# Side-chain swaps in an antibody Fv modelled against a MarR-family regulator

The target was a MarR-family DNA-binding transcriptional regulator from Alphaproteobacteria. The site was a largely helical surface, flanked by loops and strands, that mixed basic, polar and hydrophobic side chains. All structures and binding outcomes described here came from computation, and none was measured.

Target sequence: MIIENKRYALHDSIGYQATLTSRAFERRLEEGLRKLGLSRLGWCVLLAIGEEKRESPSEIASFIGVDRTATSRALKVMEANGLLTRAESHEDARRTDVALTPSGANLLTRAIAVARENSAHFNGKLRDDEKTKLSELLGKLRAGEDDSLLTNF

Starting Fv: VH: QVHLQQSGAELLRPGTSVKMSCKASGYTSNIGLDGWTKQRPGHGLEWIGDIALFNGKTNYNEKFKGKATLTADKSSSTAYMQFSSLTSEDSAIYYCAREGDGPPELEIKEYWGQGTSVTVSS VL: DIILTQDELSNPVTSGESVSISCRSSKSLLDDDGEILLNWFLQRPGQSPQLLIYLDPDDSSGVSDRFSGSGSGTDFTLEISRVKAEDVGVYYCQQEDVSTSTFGGGTKLEIK

The two are predicted to dock like this:
Amino acid sequence: MIIENKRYALHDSIGYQATLTSRAFERRLEEGLRKLGLSRLGWCVLLAIGEEKRESPSEIASFIGVDRTATSRALKVMEANGLLTRAESHEDARRTDVALTPSGANLLTRAIAVARENSAHFNGKLRDDEKTKLSELLGKLRAGEDDSLLTNF
Amino acid sequence: QVHLQQSGAELLRPGTSVKMSCKASGYTSNIGLDGWTKQRPGHGLEWIGDIALFNGKTNYNEKFKGKATLTADKSSSTAYMQFSSLTSEDSAIYYCAREGDGPPELEIKEYWGQGTSVTVSS
Amino acid sequence: DIILTQDELSNPVTSGESVSISCRSSKSLLDDDGEILLNWFLQRPGQSPQLLIYLDPDDSSGVSDRFSGSGSGTDFTLEISRVKAEDVGVYYCQQEDVSTSTFGGGTKLEIK
């Protein structure tokens, strides 16, 4: 009788495959963003302000899923580079609102085009029914899991 | 991995100028802030100024305004600092630093160059 | 202008003990959201400064869990537990805003 040793085939697991797929999406996106001179953190900040309309450092940090200190440093760097401004709120002079400059808005527009092209590249590998099914299945895998694990991008 | 390589040690005479460099490898962002810090022997850290890589905007510690000139070349990912009218008080190690530019889910670090030693002797 | 003041440690520290390093600011460092904008650096002998308290305290790959920062708007403390030989050096606090940056004078940590 020959007893075959079973081993965990990491590459066959859905979790590992999801990790590889996510890395592929992100690596290609980062390459596209690099051509604009934009890091992923910078992309997340632009998106939070310009598309998701988050106006305060706290709201931006919450949307991105990055701590407040890291968010504040990113905002300082981007403001110094002329991509956003910080100004007193029209509603509350004690509150500071973050807004994109015309330069920041232009960069966001170009970054969205990169993100859309990246999405089209991978989505083009699937039929519409396959995309719908995959989205449904990924949702089932996350159902009931702790939302505190959510991060963007 | 990001690495900041600073130009080599300088031995200079009073009244001359020096231009030192800070070249980043592995740094992908043009939306960075390159900061410069002075440290004389036996002394603490003293902020000189910074330069925004995307638009070239500079901020200077008032003490160094007119003394230090910061520039950057985005195409080579290199920042420069020039000191004019050197005196013995300019003898120090000069550091450049940049914030990390990795994905948001990764550890965010600040990267420092190895320092450029400047010696001004008569 | 913001001035950061750091006190000297009164005595050398025994290996394995805990130490507190203080930093006081001439102005509040709280932003409008109540967040503290202060960094801590360690400069070991012969080395460039190294950022300590920047990321999530649960990051075991970057900064040791033996380091903990706390503070109020003007008074800040860096706690170092179970001090080791590798902790020897000068500790600097730093504040940053959009147009300026300021370092404290430094606090030297020595082990007896």

Residues are numbered sequentially along each chain, without an antibody numbering scheme. H: and L: mark the binder's heavy and light chains, and unprefixed residues belong to the target. Each mutant was built on and compared with the baseline, the best design up to that point.

## CDR-H1 and CDR-H2 around Asn81

The first mutant combined H:Gly32Pro, H:Phe54His and H:Glu110Trp, and was predicted to bind far worse. The backbones of H:Gly32 and H:Phe54 had hydrogen-bonded to Asn81, and H:Glu110 had formed a salt bridge with Arg73. Proline restricts the backbone and tryptophan cannot pair charges with arginine, but the mutant had no reliable pose in which to test either explanation.

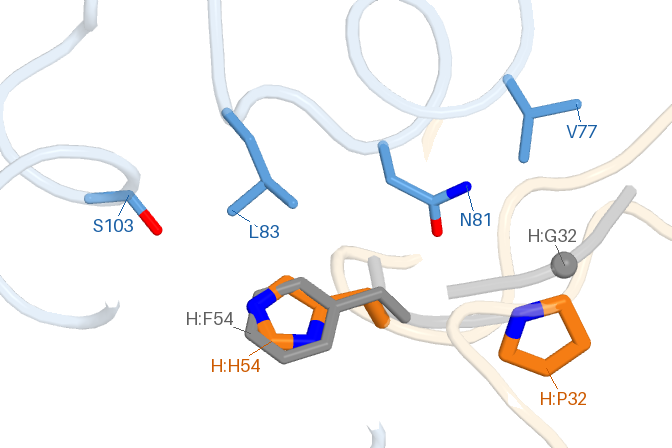
H:Phe54His and H:Gly32Pro near Val77, Asn81 and Leu83, with old side chains gray, new ones orange and target residues blue. Here and below, any dashes link polar atoms that lie close in one sampled model; only those that persist from model to model count as bonds in the text.

H:Ile31Pro, H:Ala52Val and H:Glu105Arg together gave a large predicted loss. H:Ile31 had rested against Gly37, Leu38, Asn81 and Leu83, and H:Ala52 against Ala80 and Asn81, while H:Glu105 only grazed Phe153. This mutant could not be placed with confidence either, and no one swap could be blamed.

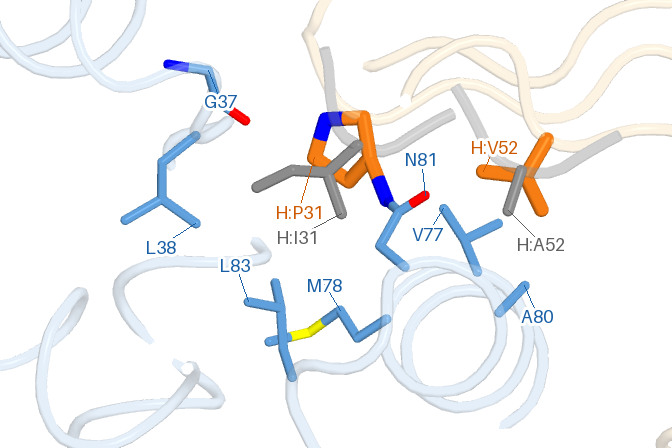
H:Ile31Pro and H:Ala52Val with Gly37, Leu38, Ala80, Asn81 and Leu83.

With H:Ala52Trp and L:Val98Tyr, predicted binding was sharply reduced. Large aromatics replaced the alanine beside Ala80 and Asn81 and the valine touching Glu79. Crowding was a plausible cause, although no dependable pose emerged to show it.

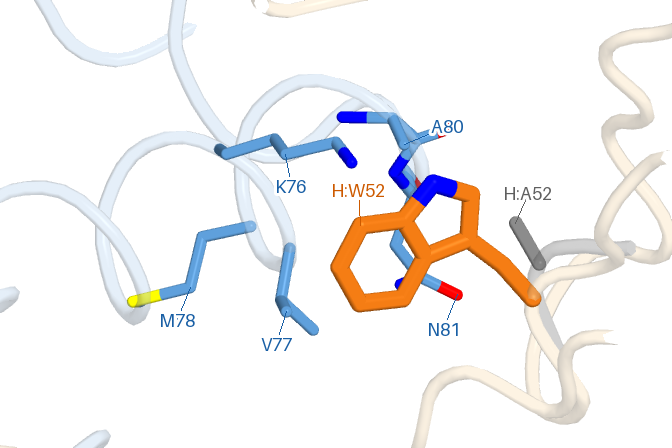
H:Ala52Trp, overlaid on the baseline pose, near Val77, Ala80 and Asn81.

The single swap H:Ile31Ser was predicted to bind far worse. It put a small polar group where isoleucine had met Leu38 and Leu83, and the binding mode became uncertain. This suggested that the patch needed a substantial hydrophobic side chain. The starting design remained the baseline.

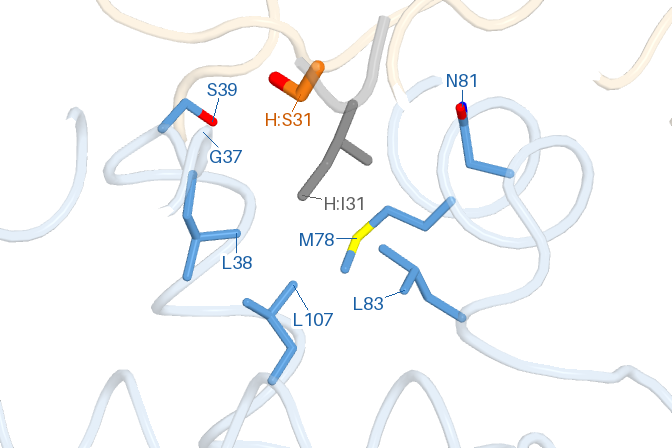
H:Ile31Ser, overlaid on the baseline pose, with Gly37, Leu38, Asn81 and Leu83.

## CDR-H3 and the surface from Arg40 to Val77

H:Glu99Leu improved predicted binding. Both side chains lay against Val77, but leucine probably suited this nonpolar neighbor better than a carboxylate, which is costly to strip of water. Elsewhere, H:Asp101 gained a hydrogen bond to Ser39, H:Leu106 reached Arg40 and H:Tyr27 met Arg34, while H:Ser29 lost its bond to the Gly37 backbone. This mutant became the baseline.

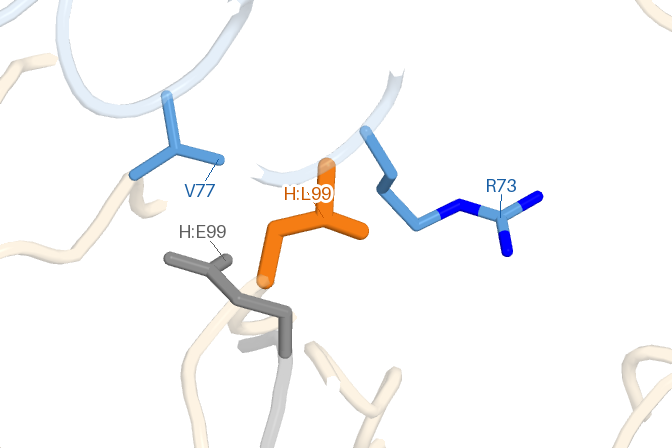
H:Glu99Leu with Arg73 and Val77.

The framework swap L:Tyr54His left predicted binding essentially unchanged. Histidine leaned on Arg73 as tyrosine had, so either ring appeared adequate, and H:Leu106 lost touch with Phe153. The swap was not kept.

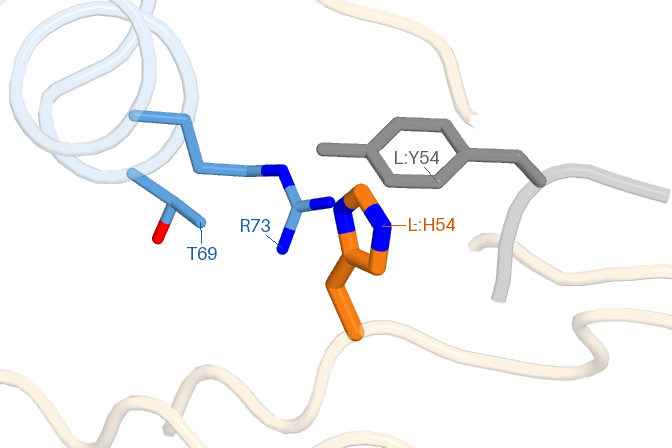
L:Tyr54His with Thr69 and Arg73, the old binder superposed on the new pose.

A mutant carrying H:Ile31Pro, H:Leu106Ile and L:Tyr54Arg was predicted to bind worse. H:Pro31 touched Asn81 in place of the hydrophobic Leu38, Met78 and Leu83. H:Ile106 just brushed Leu41, whereas leucine had covered Arg40, Leu41, Val66 and Phe153. L:Arg54 brought a positive charge close to Arg73. The pose shifted, and the backbone hydrogen bond between H:Asn30 and Gly37 disappeared. Any of the swaps could have contributed, and all were discarded.

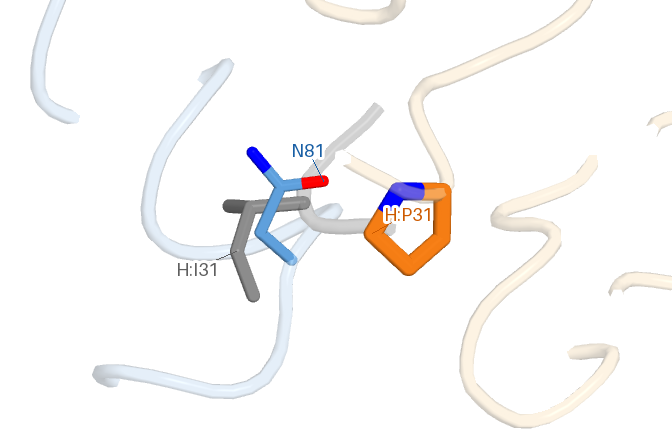
H:Ile31Pro beside Asn81, the old binder superposed on the new pose.

Pairing H:Pro104Asp with H:Leu106Phe produced a predicted gain. Neither residue at H:104 made a persistent target contact in this comparison. H:Phe106 kept Arg40, Leu41 and Val66, gave up Phe153, and extended to Cys44 and Ile64. Better filling of this mostly hydrophobic patch was the likeliest explanation, though the aspartate may also have affected the loop's shape. Both swaps entered the baseline.

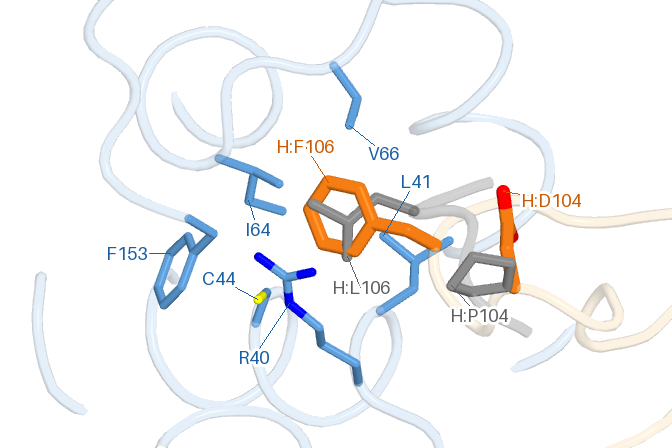
H:Leu106Phe and H:Pro104Asp with Arg40, Leu41, Cys44, Ile64, Val66 and Phe153.

## CDR-L1 and neighboring heavy-chain loops

Predicted binding was improved by H:Thr28Asn, H:Gly32Ala and L:Asp32Lys in combination. H:Asn28 still lay against Arg34, and H:Ala32 preserved the backbone hydrogen bond to Asn81. L:Asp32 had touched Arg95 and bonded to the Thr96 backbone. The lysine instead formed a salt bridge with Glu79, lay along Arg86 and bonded to Thr96 through its own backbone. The new charge pair may have outweighed a lost hydrogen bond between L:Asp97 and Lys76, but its effect was not isolated. All three swaps were carried forward.

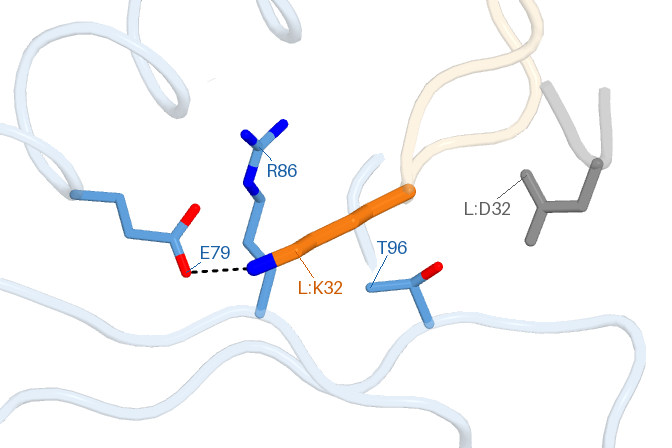
L:Asp32Lys with Glu79, Arg86 and Thr96, the old binder superposed on the new pose.

H:Gly102Asp made no appreciable difference to predicted binding. Neither glycine nor aspartate engaged the target consistently, so the added charge apparently found no partner. Glycine was retained.

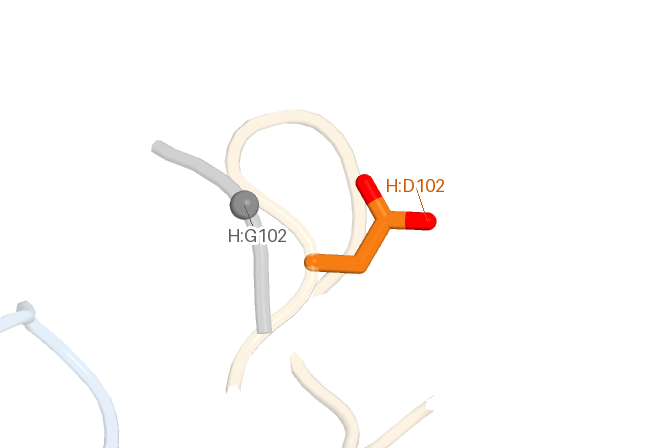
H:Gly102Asp, with no target residue near enough to be drawn.

After H:Leu33Ile, predicted binding was about the same. Isoleucine kept the contact with Ala80 and added Val77, and H:Asn55 and L:Asp33 gained hydrogen bonds to Ala80 and Thr96, respectively. The extra contacts brought no evident benefit, and the baseline stood.

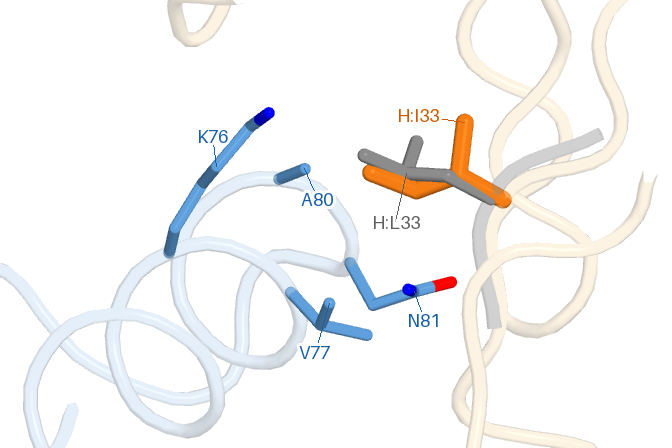
H:Leu33Ile with Lys76, Val77, Ala80 and Asn81.

## Contacts at Ser39, Arg68 and Asn81

A large predicted loss followed H:Asn55Ser with H:Asp101Leu. H:Ser55 stayed against Asn81 and hydrogen-bonded to it and to the Ala80 backbone. H:Asp101 had bonded to Ser39 and touched Leu41, whereas leucine met Ala74 and Met78 and could bond to Ser39 only through its backbone. H:Asn30 lost its hold on Gly37, and H:Phe54 left Leu107. New salt bridges from H:Glu110 and L:Glu96 to Arg73 evidently did not compensate, and neither swap was kept.

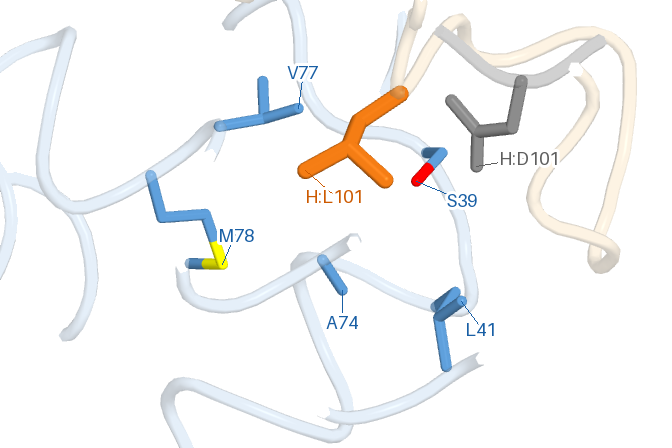
H:Asp101Leu with Ser39, Leu41, Ala74 and Met78.

The mutant with H:Ala52Phe, H:Asn55Leu and L:Glu35Phe was predicted to bind much worse. H:Phe52 added Ala80 to the alanine's contact with Asn81. H:Leu55 touched Asn81 and Gly82 but lacked the asparagine's hydrogen bond to the Asn81 backbone. L:Phe35 stayed against Arg68 and Ser72 without the glutamate's salt bridge to Arg68, and the bridge from L:Glu96 to Lys76 was also lost. Trading polar partners for hydrophobic bulk probably explained the result, and the mutant was set aside.

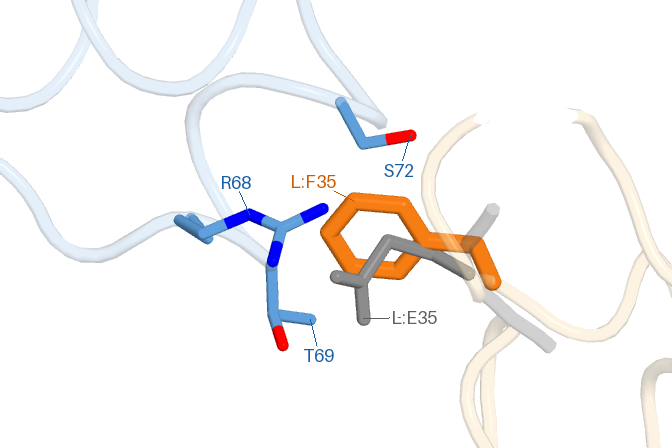
L:Glu35Phe with Arg68, Thr69 and Ser72.

Combining H:Leu33Ile, H:Asp101Leu and L:Ser101Tyr reduced predicted binding. H:Ile33 again reached Val77 and Ala80, and neither residue at L:101 made a lasting contact. H:Leu101 nestled among Leu41, Ala74 and Met78 but made no hydrogen bond to Ser39. Because H:Leu33Ile had been neutral alone and both mutants with H:Leu101 fared worse, removal of the aspartate was the leading suspect, though it was never tested singly. The baseline did not change.

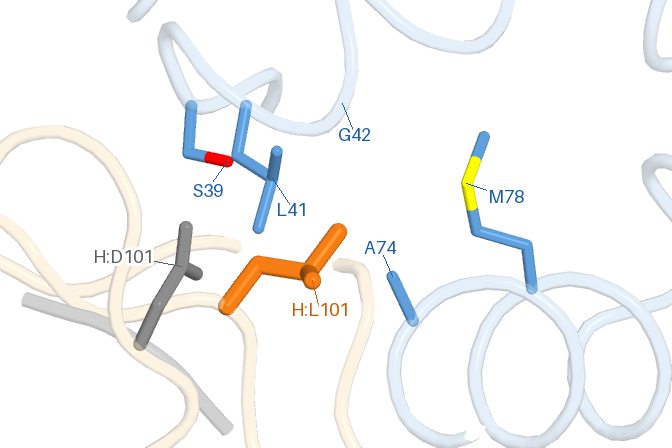
H:Asp101Leu with Ser39, Leu41, Gly42, Ala74 and Met78.

With H:Phe54Trp, predicted binding was effectively unchanged. Tryptophan preserved the backbone hydrogen bond to Asn81 and the contacts with Asn81, Leu83 and Leu107, and also reached Gly37. The patch seemed to accept a larger ring without rewarding it, so phenylalanine stayed.

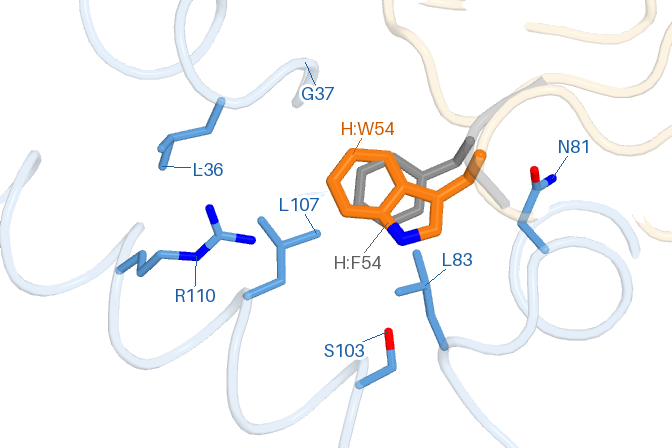
H:Phe54Trp with Gly37, Asn81, Leu83 and Leu107.

## The resulting complex

The best design carried H:Thr28Asn, H:Gly32Ala, H:Glu99Leu, H:Pro104Asp, H:Leu106Phe and L:Asp32Lys. It was predicted to bind far better than the starting Fv, with a confidently modelled interface.

Final Fv: VH: QVHLQQSGAELLRPGTSVKMSCKASGYNSNIALDGWTKQRPGHGLEWIGDIALFNGKTNYNEKFKGKATLTADKSSSTAYMQFSSLTSEDSAIYYCARLGDGPDEFEIKEYWGQGTSVTVSS VL: DIILTQDELSNPVTSGESVSISCRSSKSLLDKDGEILLNWFLQRPGQSPQLLIYLDPDDSSGVSDRFSGSGSGTDFTLEISRVKAEDVGVYYCQQEDVSTSTFGGGTKLEIK

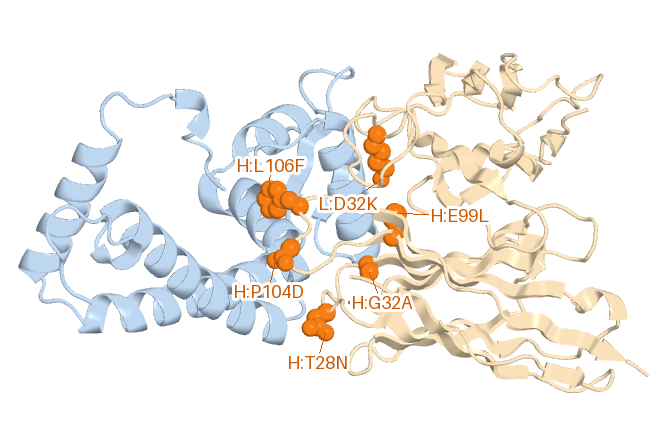
The whole final complex, with the target pale blue, the binder pale orange and side chains that differ from the start as orange spheres.

## What the predictions favor at this site

The predictions favored hydrophobic side chains on the target's nonpolar patches: isoleucine at H:31 against Met78 and Leu83, and leucine at H:99 against Val77. These positions had the clearest support, from single swaps. An aromatic ring at H:54 suited Leu83 and Leu107, and phenylalanine at H:106, tested only in a pair, covered Leu41, Cys44, Ile64 and Val66.

Around these patches, the favored design supplied polar partners. Its CDR-H1 and CDR-H2 backbones bonded to Asn81, with help from H:Asn55, while H:Asn30 held Gly37 and H:Asp101 held Ser39. The light chain matched the target's charges, placing L:Lys32 at Glu79, L:Asp33 at Arg86, L:Glu35 at Arg68 and L:Glu96 at Lys76.

The predictions argued most directly against serine at H:31. With less certainty, since the swaps came in groups, they disfavored proline at H:31 or H:32, anything larger than alanine at H:52, a positive charge facing Arg73, and hydrophobic replacements for H:Asn55, H:Asp101 or L:Glu35.